Student: Which surface of the target does the binder cover?

Tutor: A patch of helices and loops, mixing aromatic and charged side chains, on a glutathione S-transferase domain protein from Actinomycetes.

Student: Here is the target: MIFHLAFVADWDAAQAPGEYTVSTRGASLADVGFIHCSTAEQWRGVRERFYADVLAADLVLLSIDPTGLDVRHEPPAPGAEELFPHLYGPLPVSAVTGTAPVE

And the starting nanobody: QVQLQESGGGLVQAGGSLRLSCAASGNTDKIHYVGWYRQAPGKEREFVAAILKSGITDYADSVKGRFTISRDNAKNTVYLQMNSLKPEDTAVYYCASDEYVYWGQGTQVTVSS

In silico complex, binder last:
Amino acid sequence: MIFHLAFVADWDAAQAPGEYTVSTRGASLADVGFIHCSTAEQWRGVRERFYADVLAADLVLLSIDPTGLDVRHEPPAPGAEELFPHLYGPLPVSAVTGTAPVE
Amino acid sequence: QVQLQESGGGLVQAGGSLRLSCAASGNTDKIHYVGWYRQAPGKEREFVAAILKSGITDYADSVKGRFTISRDNAKNTVYLQMNSLKPEDTAVYYCASDEYVYWGQGTQVTVSS
């Protein structure tokens, strides 16, 4: 199980096409090459560091079943020790097994 | 689609000052976070300071009171003013964007005793 912090508006927009293609705040899968995701242990730190100025109500936490997806656990930079799950490809809405409010 | 370029590194005596710059180019309206990180030989890359587009700042405890991060939105540039430098501040300094998606190539800071 991997996780992604999404803006509510971006998650809502993904429903009709059936896939989600946002990587980070305002940056798309096409811009980045992968969708940036988190483990259960990482997503709160990502929220606190990168989204400190965003209202909790504007975010939703996606729970993702990685089965059948091209997920690679990679360091964010050469020499970095911490690995993050990177999804190489669009996120099908059907792969999202749950959503949760961000507190 | 975003490039980050660090500058301002160099050799400085302990107690001295340097100002690092992180210039962003490309789709810079997509950047909401810039963070400075540093890596000394044989050590892991560690957080130094960050600034959000909103103006919220954060600092590692080891640099509080000595380093100041600031942002010039018109120039798409983030600055790290480093005062009271110590030999233990010696490292390659990197800037990174939101969720580590883009990194600069790094600038060397060497503080001699």

Tutor: We number each chain sequentially, without an antibody scheme. All structures and binding effects here are computed, not measured.

Student: The first step is Ala50Ile, at a CDR2 position with no lasting target contact. Is it predicted to improve or spoil binding?

Tutor: To spoil it badly. Isoleucine reaches target Phe50, but binder Glu99 and Tyr100 lose hydrogen bonds to target Tyr51 and Arg49. The added bulk may displace its neighbours.

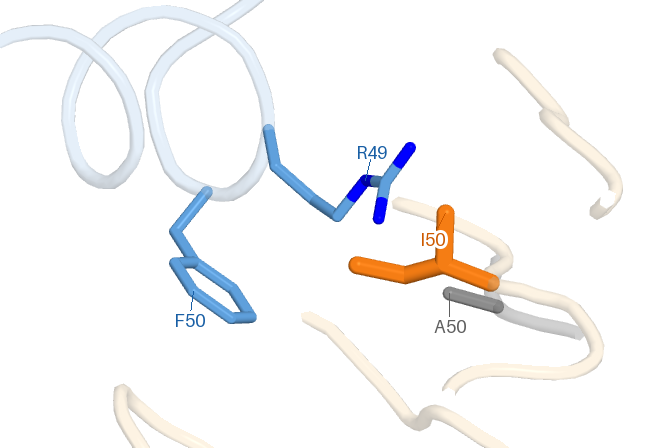
Ala50Ile near target Arg49 and Phe50, with the old side chain gray, the new one orange and target residues blue. These views use one predicted model apiece and draw its polar contacts as dashes; some don't hold up in repeat predictions, and the text doesn't count them.

Student: In CDR3, Val101 rests against target Thr24 and Val32. Explain what Val101Ile does.

Tutor: It leaves predicted binding about the same. Isoleucine keeps Val32 and trades Thr24 for target Phe34 and His36, apparently an even exchange. Valine stays.

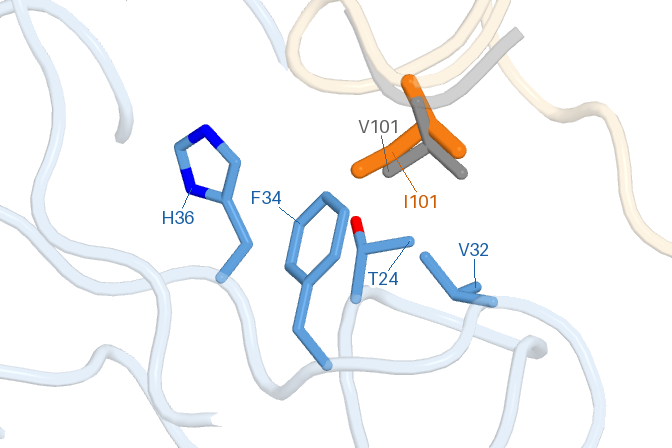
Val101Ile with target Thr24, Val32, Phe34 and His36.

Student: CDR3's Tyr102 hydrogen-bonds to the backbone of target Asp31. What affinity change is expected for Tyr102Thr?

Tutor: A large decrease, with no reliable binding pose. Threonine is probably too short to make that bond, though the lost ring may matter too.

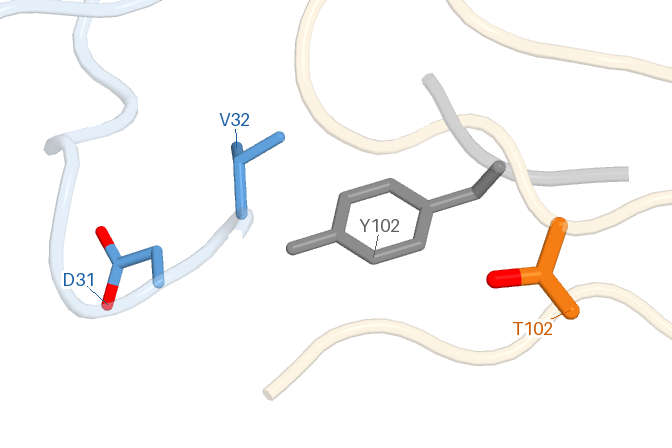
Tyr102Thr laid onto the earlier pose, with target Asp31 and Val32.

Student: Asn27 in CDR1 only grazes target Asp31. Characterise the outcome of Asn27Arg.

Tutor: Essentially unchanged binding in the model. Arginine forms a salt bridge with Asp31, but water may compete for such a pair. The starting design remains the current lead.

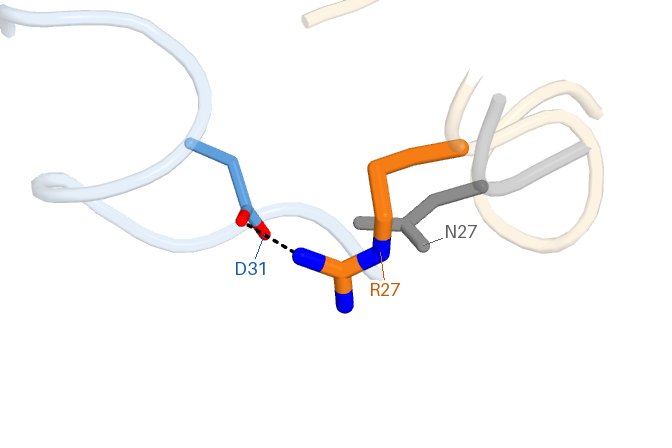
Asn27Arg beside target Asp31.

Student: CDR3's Glu99 hydrogen-bonds to target His36 and Tyr51 and touches Thr24, Val46 and Phe50. Does Glu99Gln, together with Ala50Ile at that noncontacting position, help or hurt?

Tutor: The pair is predicted to hurt greatly. Gln99 bonds to target Thr24 and His36, while Ile50 meets target Arg49 and Phe50. Ala50Ile is very damaging alone, so this says little about glutamine.

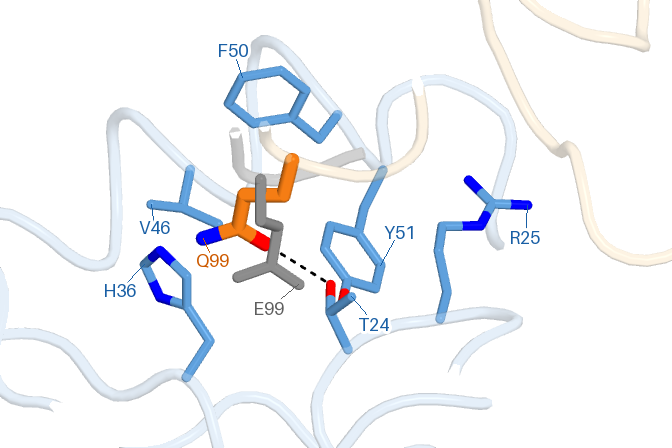
Glu99Gln with target Thr24, His36, Phe50 and Tyr51.

Student: Then explain Glu99Gln paired with Asp98Asn. Next door in CDR3, Asp98 only brushes target Thr24, Arg25 and Phe50.

Tutor: They enhance predicted binding, giving a new current lead. Asn98 hydrogen-bonds to the backbone of target Arg25, and Gln99 to Thr24 and the His36 backbone. Neutral amides may be easier to bury than carboxylates, but neither mutation can take sole credit.

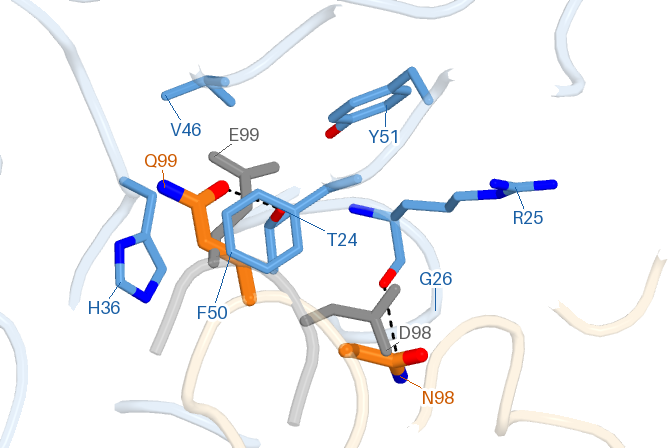
Asp98Asn and Glu99Gln with target Thr24, Arg25, His36 and Phe50.

Student: Tyr33 in CDR1 lies against target Arg49 and Phe50, and Asn98 has that backbone bond. What is expected for Tyr33Arg with Asn98Glu?

Tutor: A large decrease in affinity. Arg33 touches Phe50 and bonds to the Arg49 backbone, but brings like charges together. Glu98 loses the bond to target Arg25. Either could be responsible.

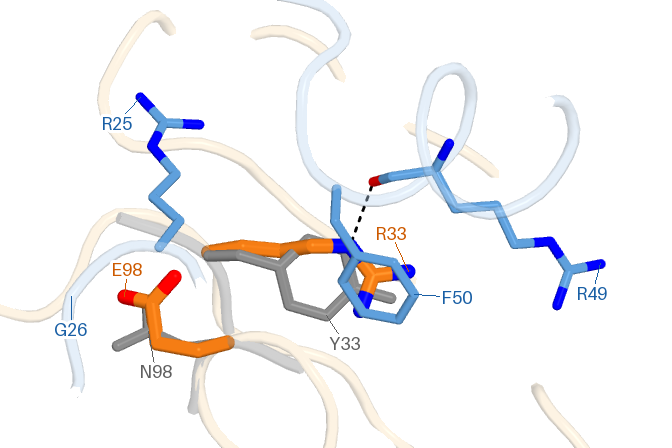
Tyr33Arg and Asn98Glu with target Arg25, Arg49 and Phe50.

Student: In the current lead, Val101 contacts target Ala27 and Val32. Characterise Val101Ala.

Tutor: Impaired binding, by the prediction. Alanine hardly reaches either residue, suggesting this nonpolar spot needs at least valine's bulk.

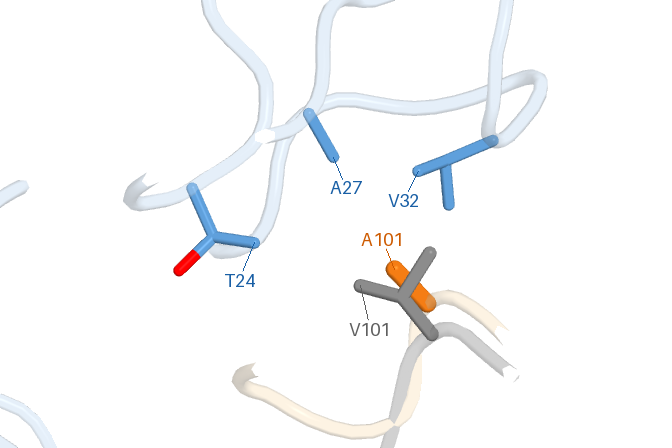
Val101Ala with target Thr24, Ala27 and Val32.

Student: Tyr100 in CDR3 sits against target Phe50 and Pro76. Does Tyr100Leu improve or spoil binding?

Tutor: It is predicted to spoil it. Leucine keeps both partners, but binder Asn98 loses its backbone-directed bond and Val101 leaves target Ala27. A flat ring may support the loop better.

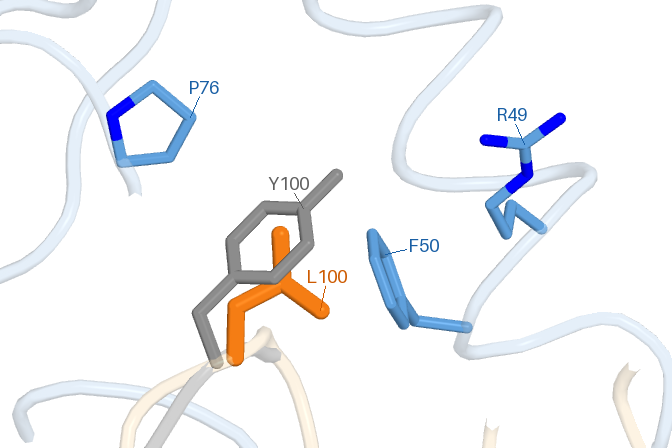
Tyr100Leu with target Arg49, Phe50 and Pro76.

Student: Back to Tyr33, against target Arg49 and Phe50. Explain what Tyr33Asp does.

Tutor: It enhances modelled binding and joins the current lead. Asp33 still touches Phe50, binder Leu52 now reaches it too, and binder Asp58 forms a salt bridge with Arg49. A small acid plausibly leaves room and suits the nearby positive charge.

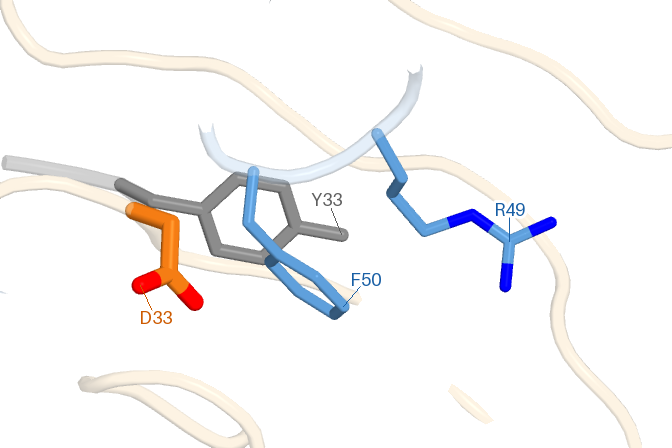
Tyr33Asp with target Arg49 and Phe50.

Student: Tyr100 now touches target Phe50, Pro76 and Phe84. What is the expected affinity change for Tyr100Trp?

Tutor: An increase, so it is carried forward. Tryptophan keeps all three and adds target His36. Its broader ring probably fills this largely aromatic site more completely.

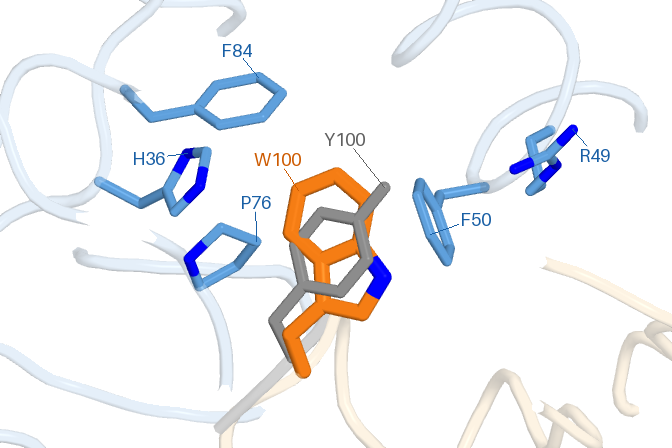
Tyr100Trp with target His36, Phe50, Pro76 and Phe84.

Student: Gln99 hydrogen-bonds to target His36 and contacts Thr24 and Phe50. Characterise Gln99Lys.

Tutor: Severely impaired binding is predicted. Lysine keeps those contacts and adds target Val46, though binder Asn98 loses a backbone bond to Thr24. Enclosing a positive charge here is probably costly.

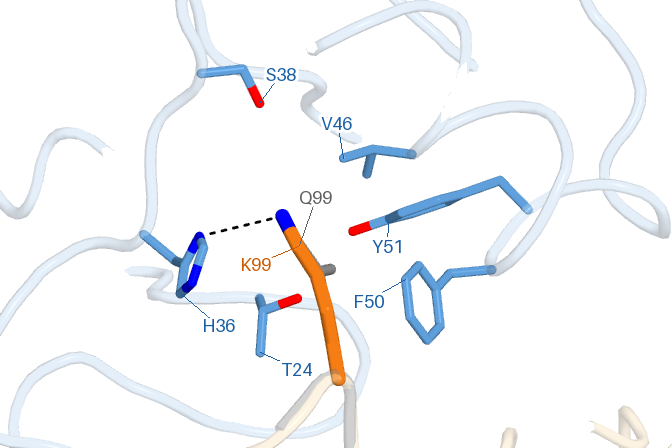
Gln99Lys with target Thr24, His36, Val46 and Phe50.

Student: CDR2's Leu52 covers target Phe50, Ala52 and Asp53, while Asn98 bonds to Thr24 and Arg25. Do Leu52Phe and Asn98Gly together help or hurt?

Tutor: They hurt predicted binding greatly, and no dependable pose emerges. The ring might crowd the interface, or glycine might loosen CDR3; we cannot separate them.

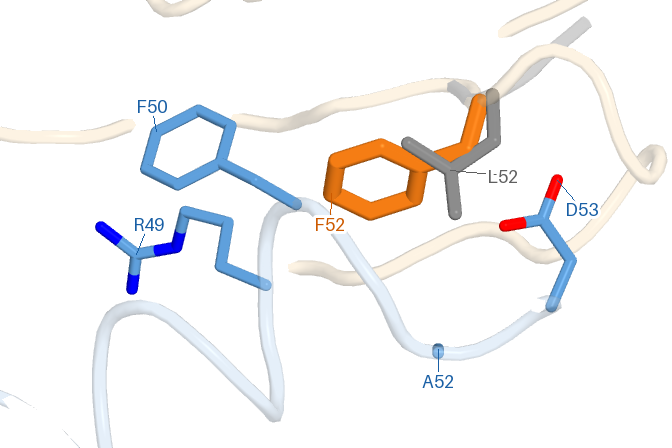
Leu52Phe laid onto the earlier pose, with target Phe50, Ala52 and Asp53.

Student: Also in CDR2, Ile56 touches target Ala52 and Asp53, and Asp58 pairs with Arg49. Explain Ile56Thr with Asp58Glu.

Tutor: They sharply impair modelled binding. Thr56 makes no lasting contact, and Glu58 scarcely meets Arg49 despite keeping the charge. Lost packing, altered reach or both could explain it.

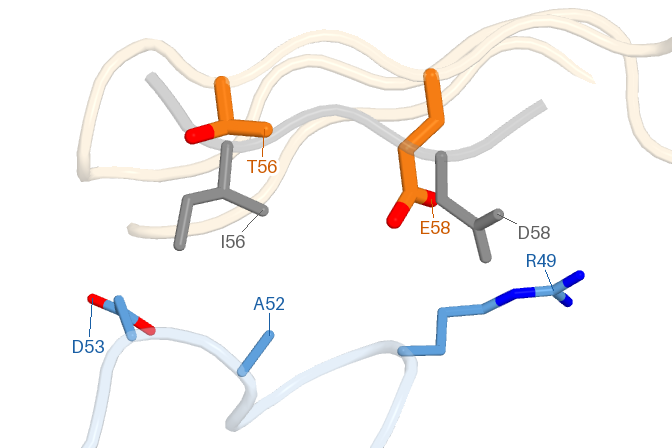
Ile56Thr and Asp58Glu with target Arg49, Ala52 and Asp53.

Student: What is expected for Leu52Trp with Asp58Trp, replacing that leucine over target Phe50, Ala52 and Asp53 and that partner of Arg49?

Tutor: A large affinity decrease, without a credible pose. Two bulky rings may not fit, and the salt bridge is no longer possible.

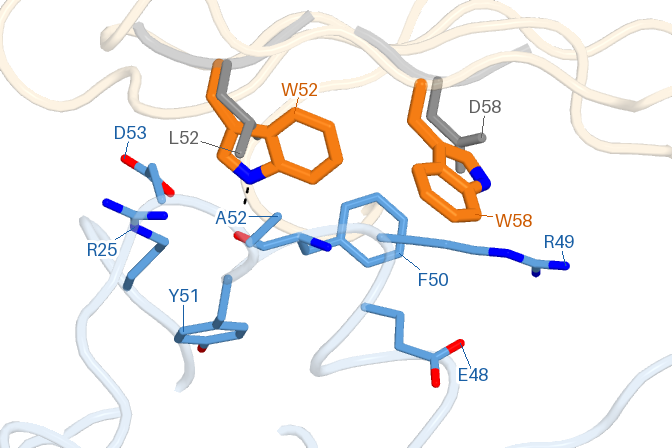
Leu52Trp and Asp58Trp laid onto the earlier pose, with target Arg49, Phe50, Ala52 and Asp53.

Student: Trp100 contacts target His36, Phe50, Pro76 and Phe84. Characterise Trp100Met.

Tutor: Impaired binding in the model. Methionine keeps three partners but loses His36. As with leucine, a nonpolar chain seems a poor substitute for a ring, so tryptophan stays.

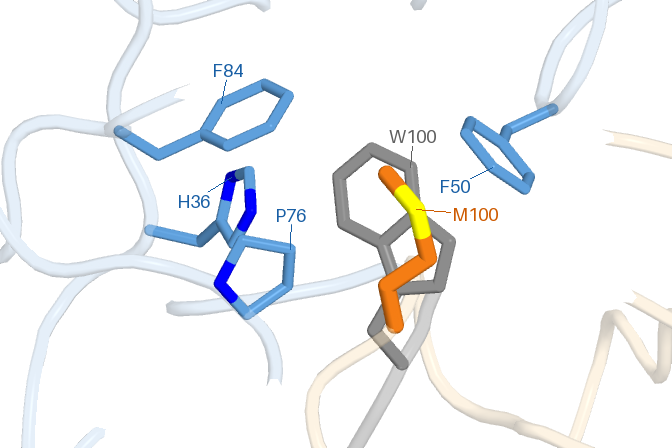
Trp100Met with target His36, Phe50, Pro76 and Phe84.

Student: Which design comes out best?

Tutor: The one carrying Tyr33Asp, Asp98Asn, Glu99Gln and Tyr100Trp. It is predicted to bind far better than the start, with a confidently modelled interface.

Its sequence is: QVQLQESGGGLVQAGGSLRLSCAASGNTDKIHDVGWYRQAPGKEREFVAAILKSGITDYADSVKGRFTISRDNAKNTVYLQMNSLKPEDTAVYYCASNQWVYWGQGTQVTVSS

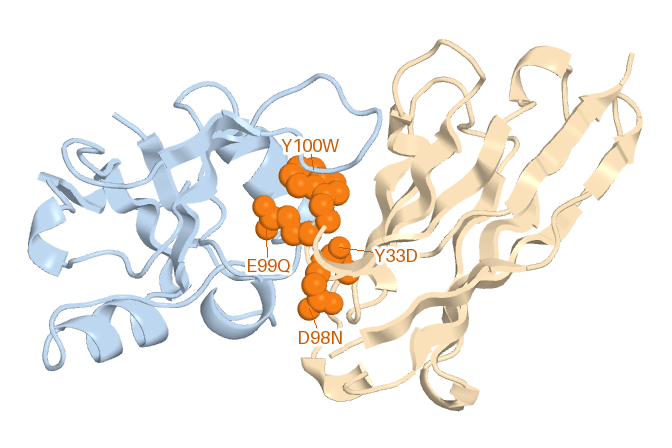
The final complex, with the target pale blue, the binder pale orange and the changed side chains as orange spheres.

Student: So what does this target want from a binder?

Tutor: The predictions favor a large aromatic at binder position 100, among target His36, Phe50, Pro76 and Phe84. They favor neutral amides at 98 and 99, as a pair, bonding to target Thr24, Arg25 and His36, and valine or isoleucine at 101 against target Val32. Near target Arg49 and Phe50, they prefer aspartate at 33 and alanine at 50, and support keeping Leu52, Ile56 and Asp58, although those three change only in paired mutations.

They argue against lysine at 99, isoleucine at 50, smaller side chains at 100, 101 or 102, and probably bulky rings at 52. An extra contact or salt bridge alone does not guarantee better predicted binding.